Tuning a minibinder against an integrase DNA-binding domain

A lysine on a target helix sits at the heart of this binding site, offering a charged tip for polar contacts and a long hydrocarbon stem for packing. The target is an integrase DNA-binding domain-containing protein from Enterobacterales, and its partner is a 74-residue minibinder. Every structure and change in binding described here is computed, not measured.

Target sequence: MPLNARQIETAKPQDKEYKLTDGAGLYLLIKPNRAKYWRLKYRVAGKEKKLSIGVYPDISLAEARLKREEARKIVATGGDPSER

Starting binder: GLSEEERILAAMLIKIALNYARKGKMREAFRVLSDNLSPRTVDTVERGLGREKNARIRRSFARFIREWKAENLQ

Backbone model:
Amino acid sequence: MPLNARQIETAKPQDKEYKLTDGAGLYLLIKPNRAKYWRLKYRVAGKEKKLSIGVYPDISLAEARLKREEARKIVATGGDPSER
Amino acid sequence: GLSEEERILAAMLIKIALNYARKGKMREAFRVLSDNLSPRTVDTVERGLGREKNARIRRSFARFIREWKAENLQ
């Protein structure tokens, strides 16, 4: 289920960190100290990797989704700069 | 040379950091580099950032990369 702004704004810290998933590898990591980090999971050669994109709310949900789409294009092209 | 994984990471960092910088979000650009750079990818990322036409942005990244290398490489 994709995230909405209300879910992010009302998310409370817990004793352990947890994730709120938006889809296609994008999630928000909620830290016990109330910090909220955007992360993107992606796969290369069968291995799962994670990219740190930035910090909520400096980076909005809409901006994080744009970065996800840019990253997904790069994965799809294998990092080839000629695919721009 | 870089592996496919390293090439993809470097390309992501170049693209995302330049996008942040061109929108005036230099702190966010530096943060994404700080969180994801490695000794294996830093020179490729440096070359990509060095193609930026805006000289102020280009110099800001050059300074950041120099400092990152000083702290993360021997």

The binder's first helix lies across that lysine, Lys67, and nonpolar target residues including Val44, Leu51 and Ile74. Its second helix meets the target strand around Ser52 and the loop carrying Asp58 and Ile59. Each trial edits the best design so far and is compared with it.

Would the D35E variant hurt the binder's grip on the target? Prediction: Yes, it would weaken binding. On the binder's second helix, Asp35 rests against target Ser52, and the longer glutamate does the same. The contacts do not explain the loss.

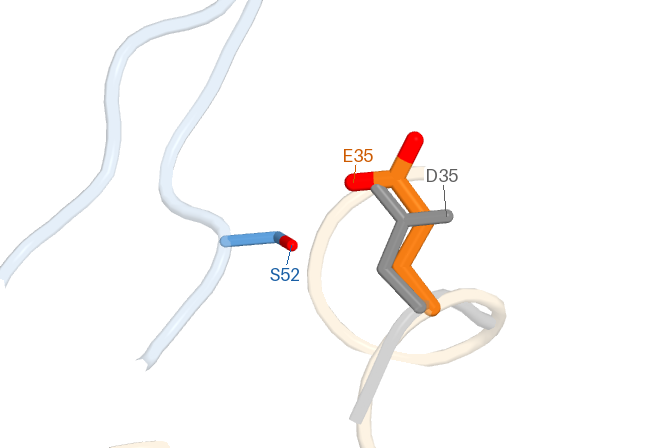
D35E is shown beside target Ser52, with the old side chain gray, the new one orange and the target blue. Each close-up shows one of several predicted models, with close polar atoms joined by dashes; the discussion ignores those that don't recur across predictions.

Would N36G be considered an affinity-maturing change? Prediction: No, it erodes affinity sharply. Binder Asn36, on the second helix, lies against target Leu51 and hydrogen bonds to the backbone of Ser52. With glycine, the binder cannot be placed reliably, probably because that anchor is gone and the helix is more flexible.

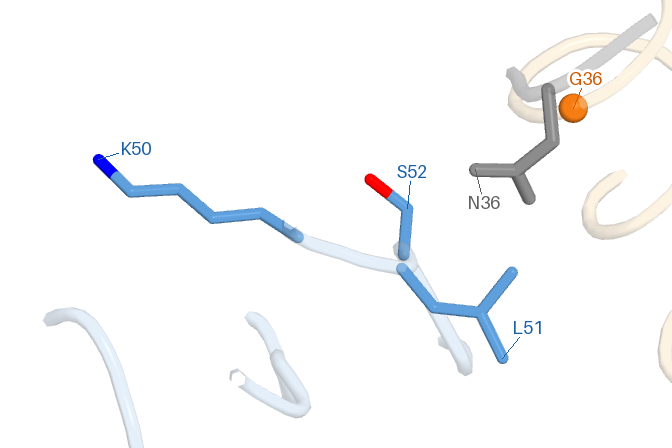
N36G is laid onto the earlier design's pose, near target Lys50, Leu51 and Ser52.

Would you expect E28K to help this binder engage the target? Prediction: No, it should greatly hinder engagement. Binder Glu28, on the second helix, touches target Ile59 and sits near the similarly charged Asp58. A positive charge looks attractive there, yet lysine leaves the binding arrangement uncertain, so opposite charges alone seem insufficient.

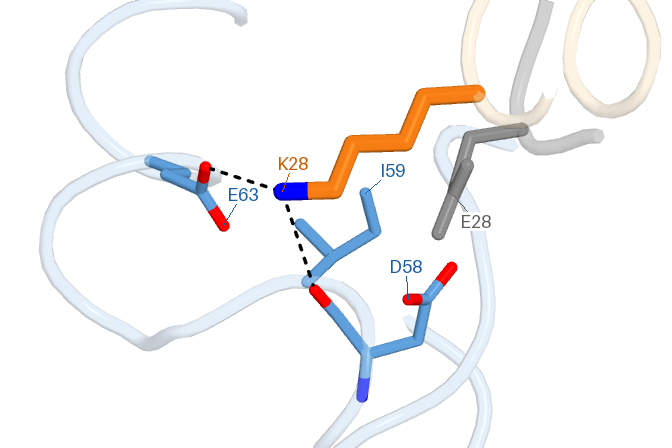
E28K is shown with target Asp58, Ile59 and Glu63.

Is L9I affinity-enhancing, affinity-reducing or affinity-neutral? Prediction: Affinity-reducing. Leu9, on the binder's first helix, only grazes target Tyr42 and Leu51, as does isoleucine. The contacts offer no explanation, though isoleucine's branch next to the backbone may suit this helix less well.

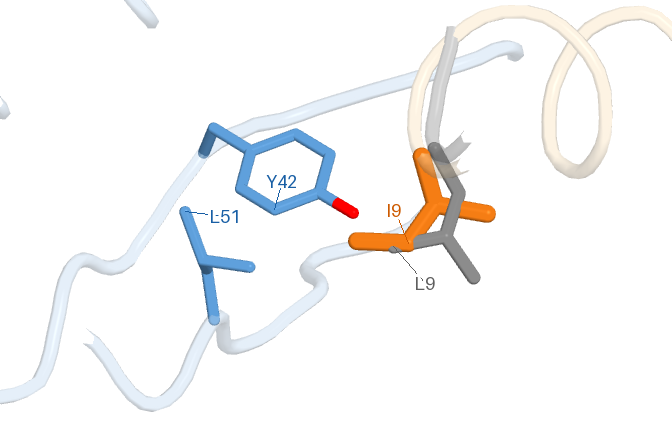
L9I is shown with target Tyr42 and Leu51.

Is complex formation favoured or disfavoured by E28R? Prediction: Strongly disfavoured. Arginine removes the binder's negative charge beside target Asp58, but no dependable model of the complex emerges. As with lysine, a long positive side chain may fit poorly against this loop.

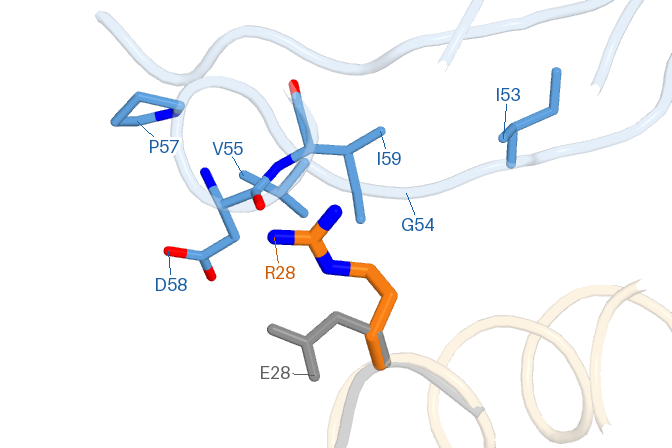
E28R is laid onto the earlier design's pose, near target Val55, Asp58 and Ile59.

What does N19W do to binding? Prediction: It severely impairs binding. Asn19, on the binder's first helix, both touches and hydrogen bonds to target Lys67. The tryptophan variant has no clear docking position, perhaps because its bulky ring cannot replace the small amide as a hydrogen bond acceptor.

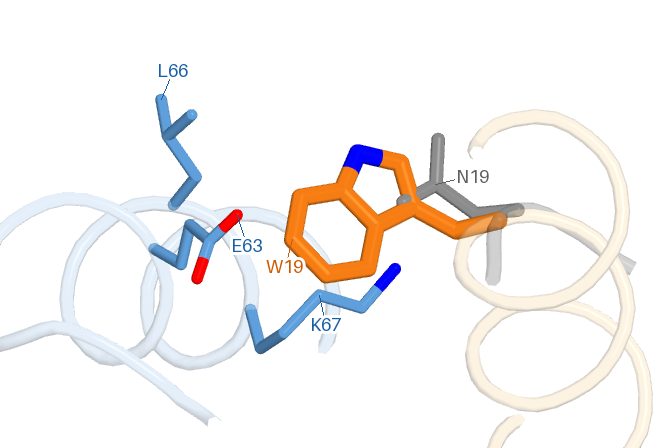
N19W is shown with target Glu63, Leu66 and Lys67.

Would the I8Y variant hurt the binder's grip? Prediction: Yes, it would weaken binding greatly. Ile8, on the binder's first helix, nestles among target Val44, Val75 and Gly78. Tyrosine yields no trustworthy placement, suggesting that this nonpolar recess is too small for its ring.

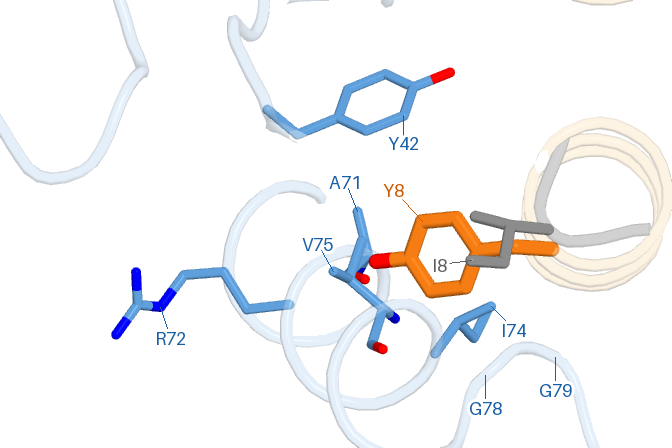
I8Y is laid onto the earlier design's pose, near target Ile74, Val75 and Gly78.

Would I8V count as an affinity-maturing change? Prediction: Yes, it matures affinity. Valine keeps isoleucine's contacts with target Val44, Val75 and Gly78, while binder Glu5 gains packing against target Val44 and a salt bridge to Lys47. Trimming a carbon may let the helix settle more comfortably. I8V is carried forward.

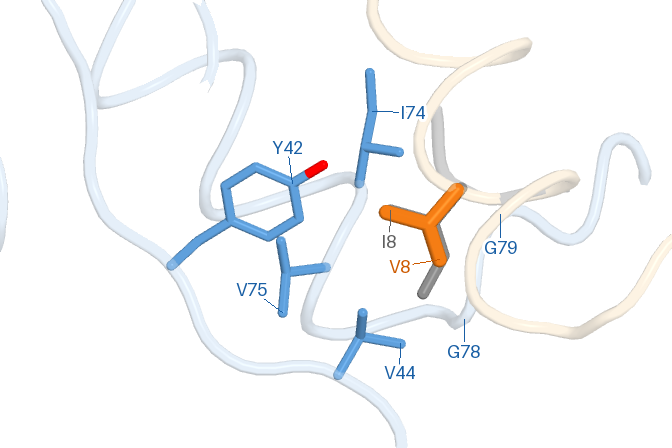
I8V is shown with target Val44, Val75 and Gly78.

Would you expect M12Y to help the binder engage? Prediction: No, it should hinder engagement severely. Met12, on the binder's first helix, fits among target Tyr42, Leu51, Ala71 and Ile74. With tyrosine, the complex is poorly defined. Flexible methionine probably follows the shape of this hydrophobic pocket in a way that a rigid, hydroxyl-tipped ring cannot.

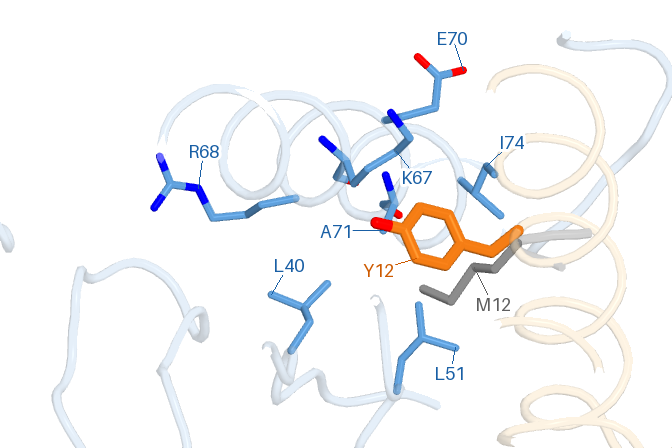
M12Y is laid onto the earlier design's pose, near target Leu51, Ala71 and Ile74.

Is I16R affinity-enhancing, affinity-reducing or affinity-neutral? Prediction: Strongly affinity-reducing. Ile16, on the binder's first helix, leans on target Lys67, whereas the arginine variant finds no convincing fit. A likely cause is the positive charge it brings beside that lysine and the nonpolar target Leu51.

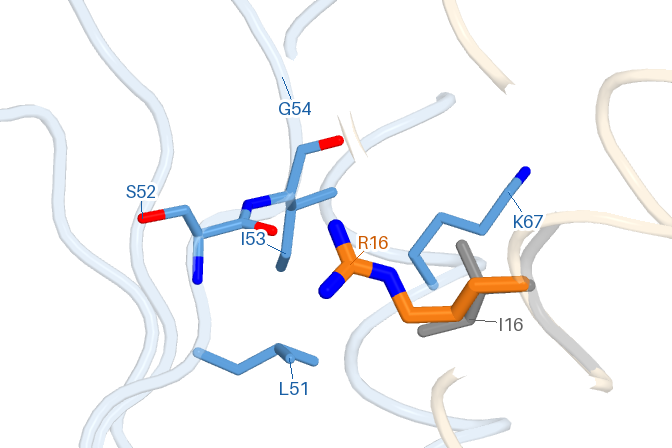
I16R is laid onto the earlier design's pose, near target Leu51, Ile53 and Lys67.

Does L9F favour or disfavour complex formation? Prediction: It strongly disfavours it. Binder Leu9 hardly reaches target Tyr42 and Leu51, yet phenylalanine leaves the binder's placement in doubt. A position with little target contact may still have little room for a ring.

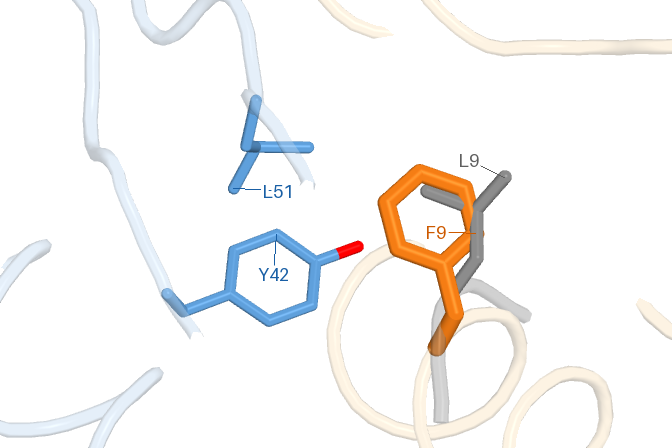
L9F is laid onto the earlier design's pose, near target Tyr42 and Leu51.

How does E5D affect binding? Prediction: It leaves binding about unchanged. Glu5, early in the binder's first helix, touches target Val44 and forms a salt bridge with Lys47. Aspartate keeps the Val44 contact and pairs with target Lys49 instead, apparently an even trade. The binder keeps Glu5.

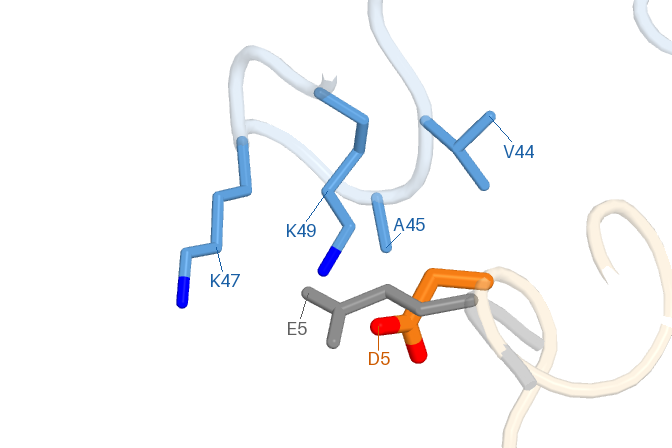
E5D is shown with target Val44, Lys47 and Lys49.

Would the E28S variant hurt the binder's grip? Prediction: No, it would improve it. Binder Glu28 presses on target Ile59 close to the negative Asp58, while serine scarcely reaches either. A small neutral residue plausibly relieves the repulsion without the bulk of lysine or arginine. E28S joins I8V in the best design so far.

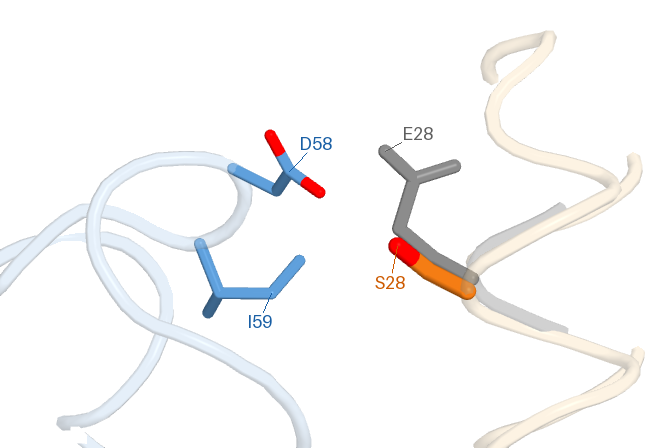
E28S is shown with target Asp58 and Ile59.

Would L9F be affinity-maturing now that the binder carries Ser28? Prediction: No, it again erodes affinity sharply. This time the ring sits against target Leu51, which leucine only brushes, but binder Lys23 loses a salt bridge to target Glu63. The added bulk may shift the helix at a cost elsewhere.

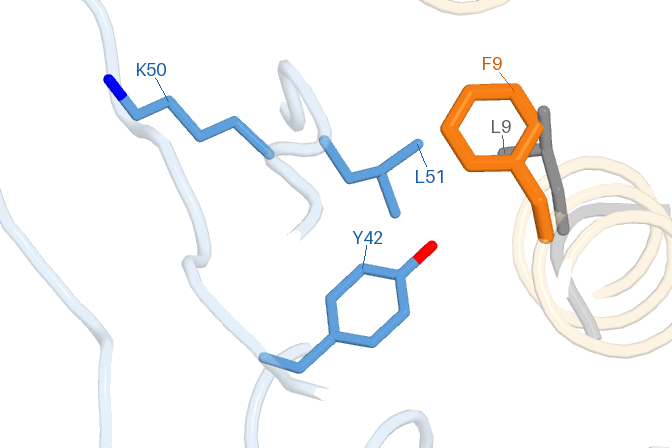
L9F is shown with target Tyr42, Lys50 and Leu51.

Would you expect I16F to help the binder engage? Prediction: Yes, it should help. Where binder Ile16 meets only target Lys67, phenylalanine also reaches Leu51, Glu70 and Ala71. Binder Tyr20 gains contact with target Glu63, although binder Lys15 and Asn19 stop packing against target Ile74 and Lys67, respectively. The ring seems to fill spare space without arginine's charge. I16F is carried forward.

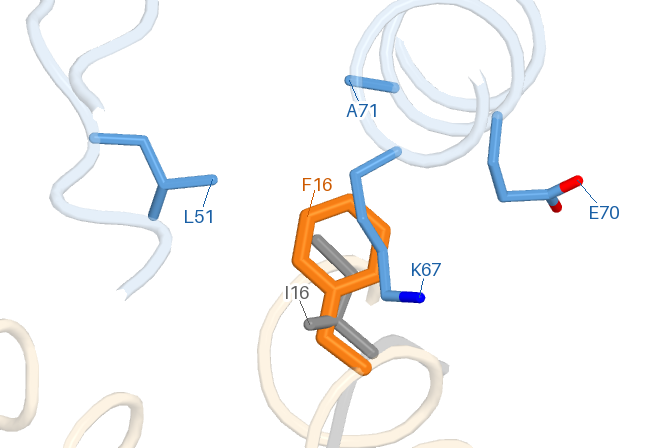
I16F is shown with target Leu51, Lys67, Glu70 and Ala71.

On this updated binder, is D35E affinity-enhancing, affinity-reducing or affinity-neutral? Prediction: Roughly affinity-neutral. Both side chains again lie against target Ser52, and the contacts do not show why the earlier penalty disappears. An edit's effect can depend on the rest of the sequence. The binder keeps Asp35.

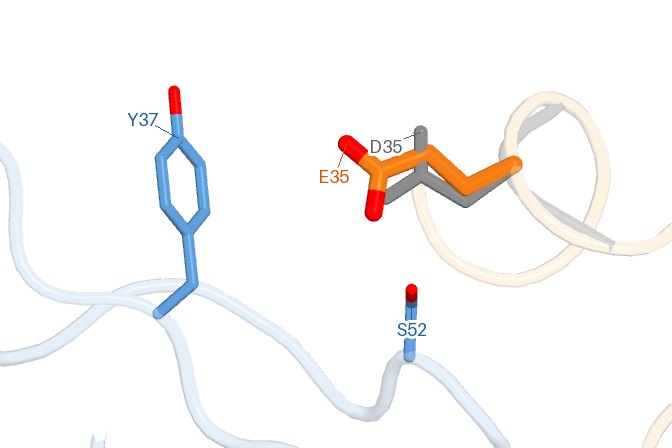
D35E is shown with target Tyr37 and Ser52.

Is complex formation favoured or disfavoured by L9M? Prediction: Neither; formation is essentially unaffected. Methionine makes fuller contact with target Leu51 than leucine does. Binder Lys15 regains its contact with target Ile74, while binder Tyr20 loses target Glu63. The flexible chain seems tolerated, but the binder keeps Leu9.

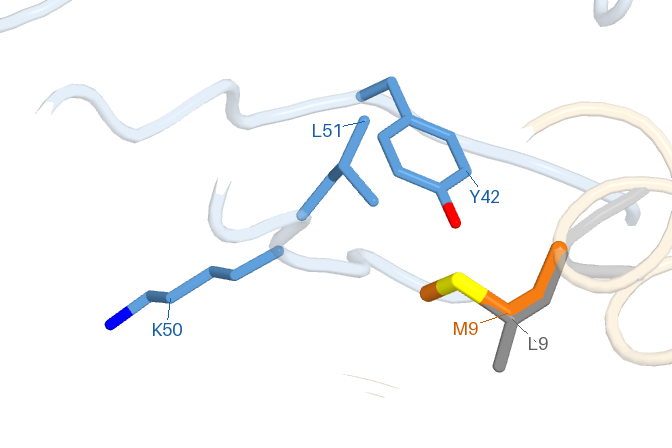
L9M is shown with target Tyr42, Lys50 and Leu51.

What does S28Y do to binding? Prediction: It impairs binding. Tyrosine presses against target Asp58 and Ile59, which serine only skims. However, binder Lys25 loses its hydrogen bond to the target's Asp58 backbone, and binder Tyr20 and Arg31 lose contact with target Glu63 and Val55, respectively. The ring may prop the surfaces apart, so the binder keeps Ser28.

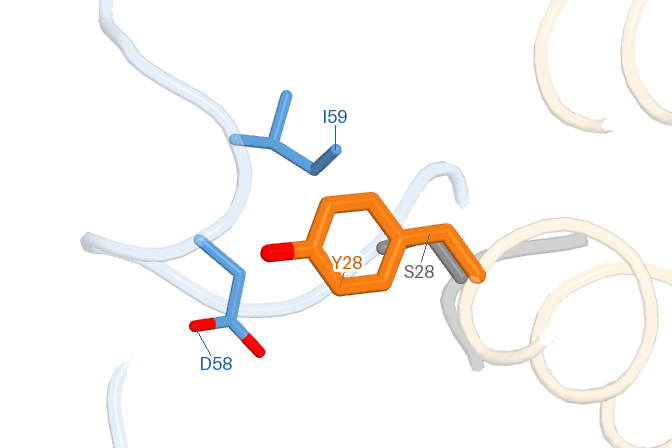
S28Y is shown with target Asp58 and Ile59.

The best design overall combines I8V, I16F and E28S, and is predicted to bind far better than the start, with a confidently modelled interface.

Final binder: GLSEEERVLAAMLIKFALNYARKGKMRSAFRVLSDNLSPRTVDTVERGLGREKNARIRRSFARFIREWKAENLQ

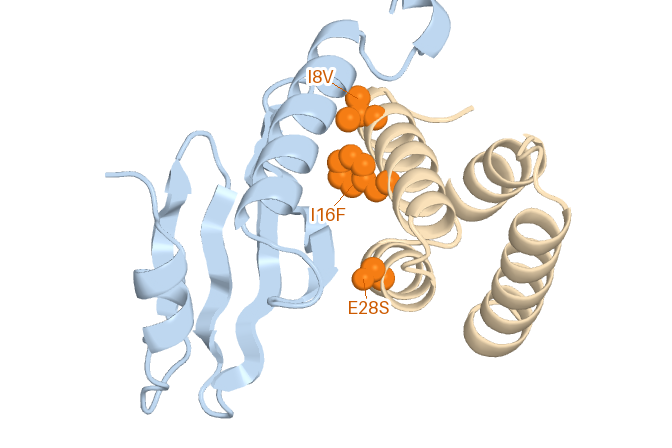
The final complex is shown with the target pale blue, the binder pale orange, and the side chains from I8V, I16F and E28S as orange spheres.

For this target, the predictions favour a closely fitted nonpolar face on the binder's first helix: small Val8 against target Val44, flexible Met12 in the pocket by target Tyr42 and Ile74, and aromatic Phe16 across target Leu51 and Lys67. Binder position 9 does best with leucine or methionine. They also favour keeping the binder's small amides, with Asn19 bonded to target Lys67 and Asn36 to the backbone of target Ser52. Either acidic residue serves at binder position 5, near target Lys47 and Lys49, while position 28 prefers small, neutral serine beside target Asp58.

On the binder, the predictions argue against tyrosine at 8 or 12, isoleucine or phenylalanine at 9, arginine at 16, tryptophan at 19, long or bulky side chains at 28, and glycine at 36. Lengthening Asp35 to glutamate brings no predicted gain.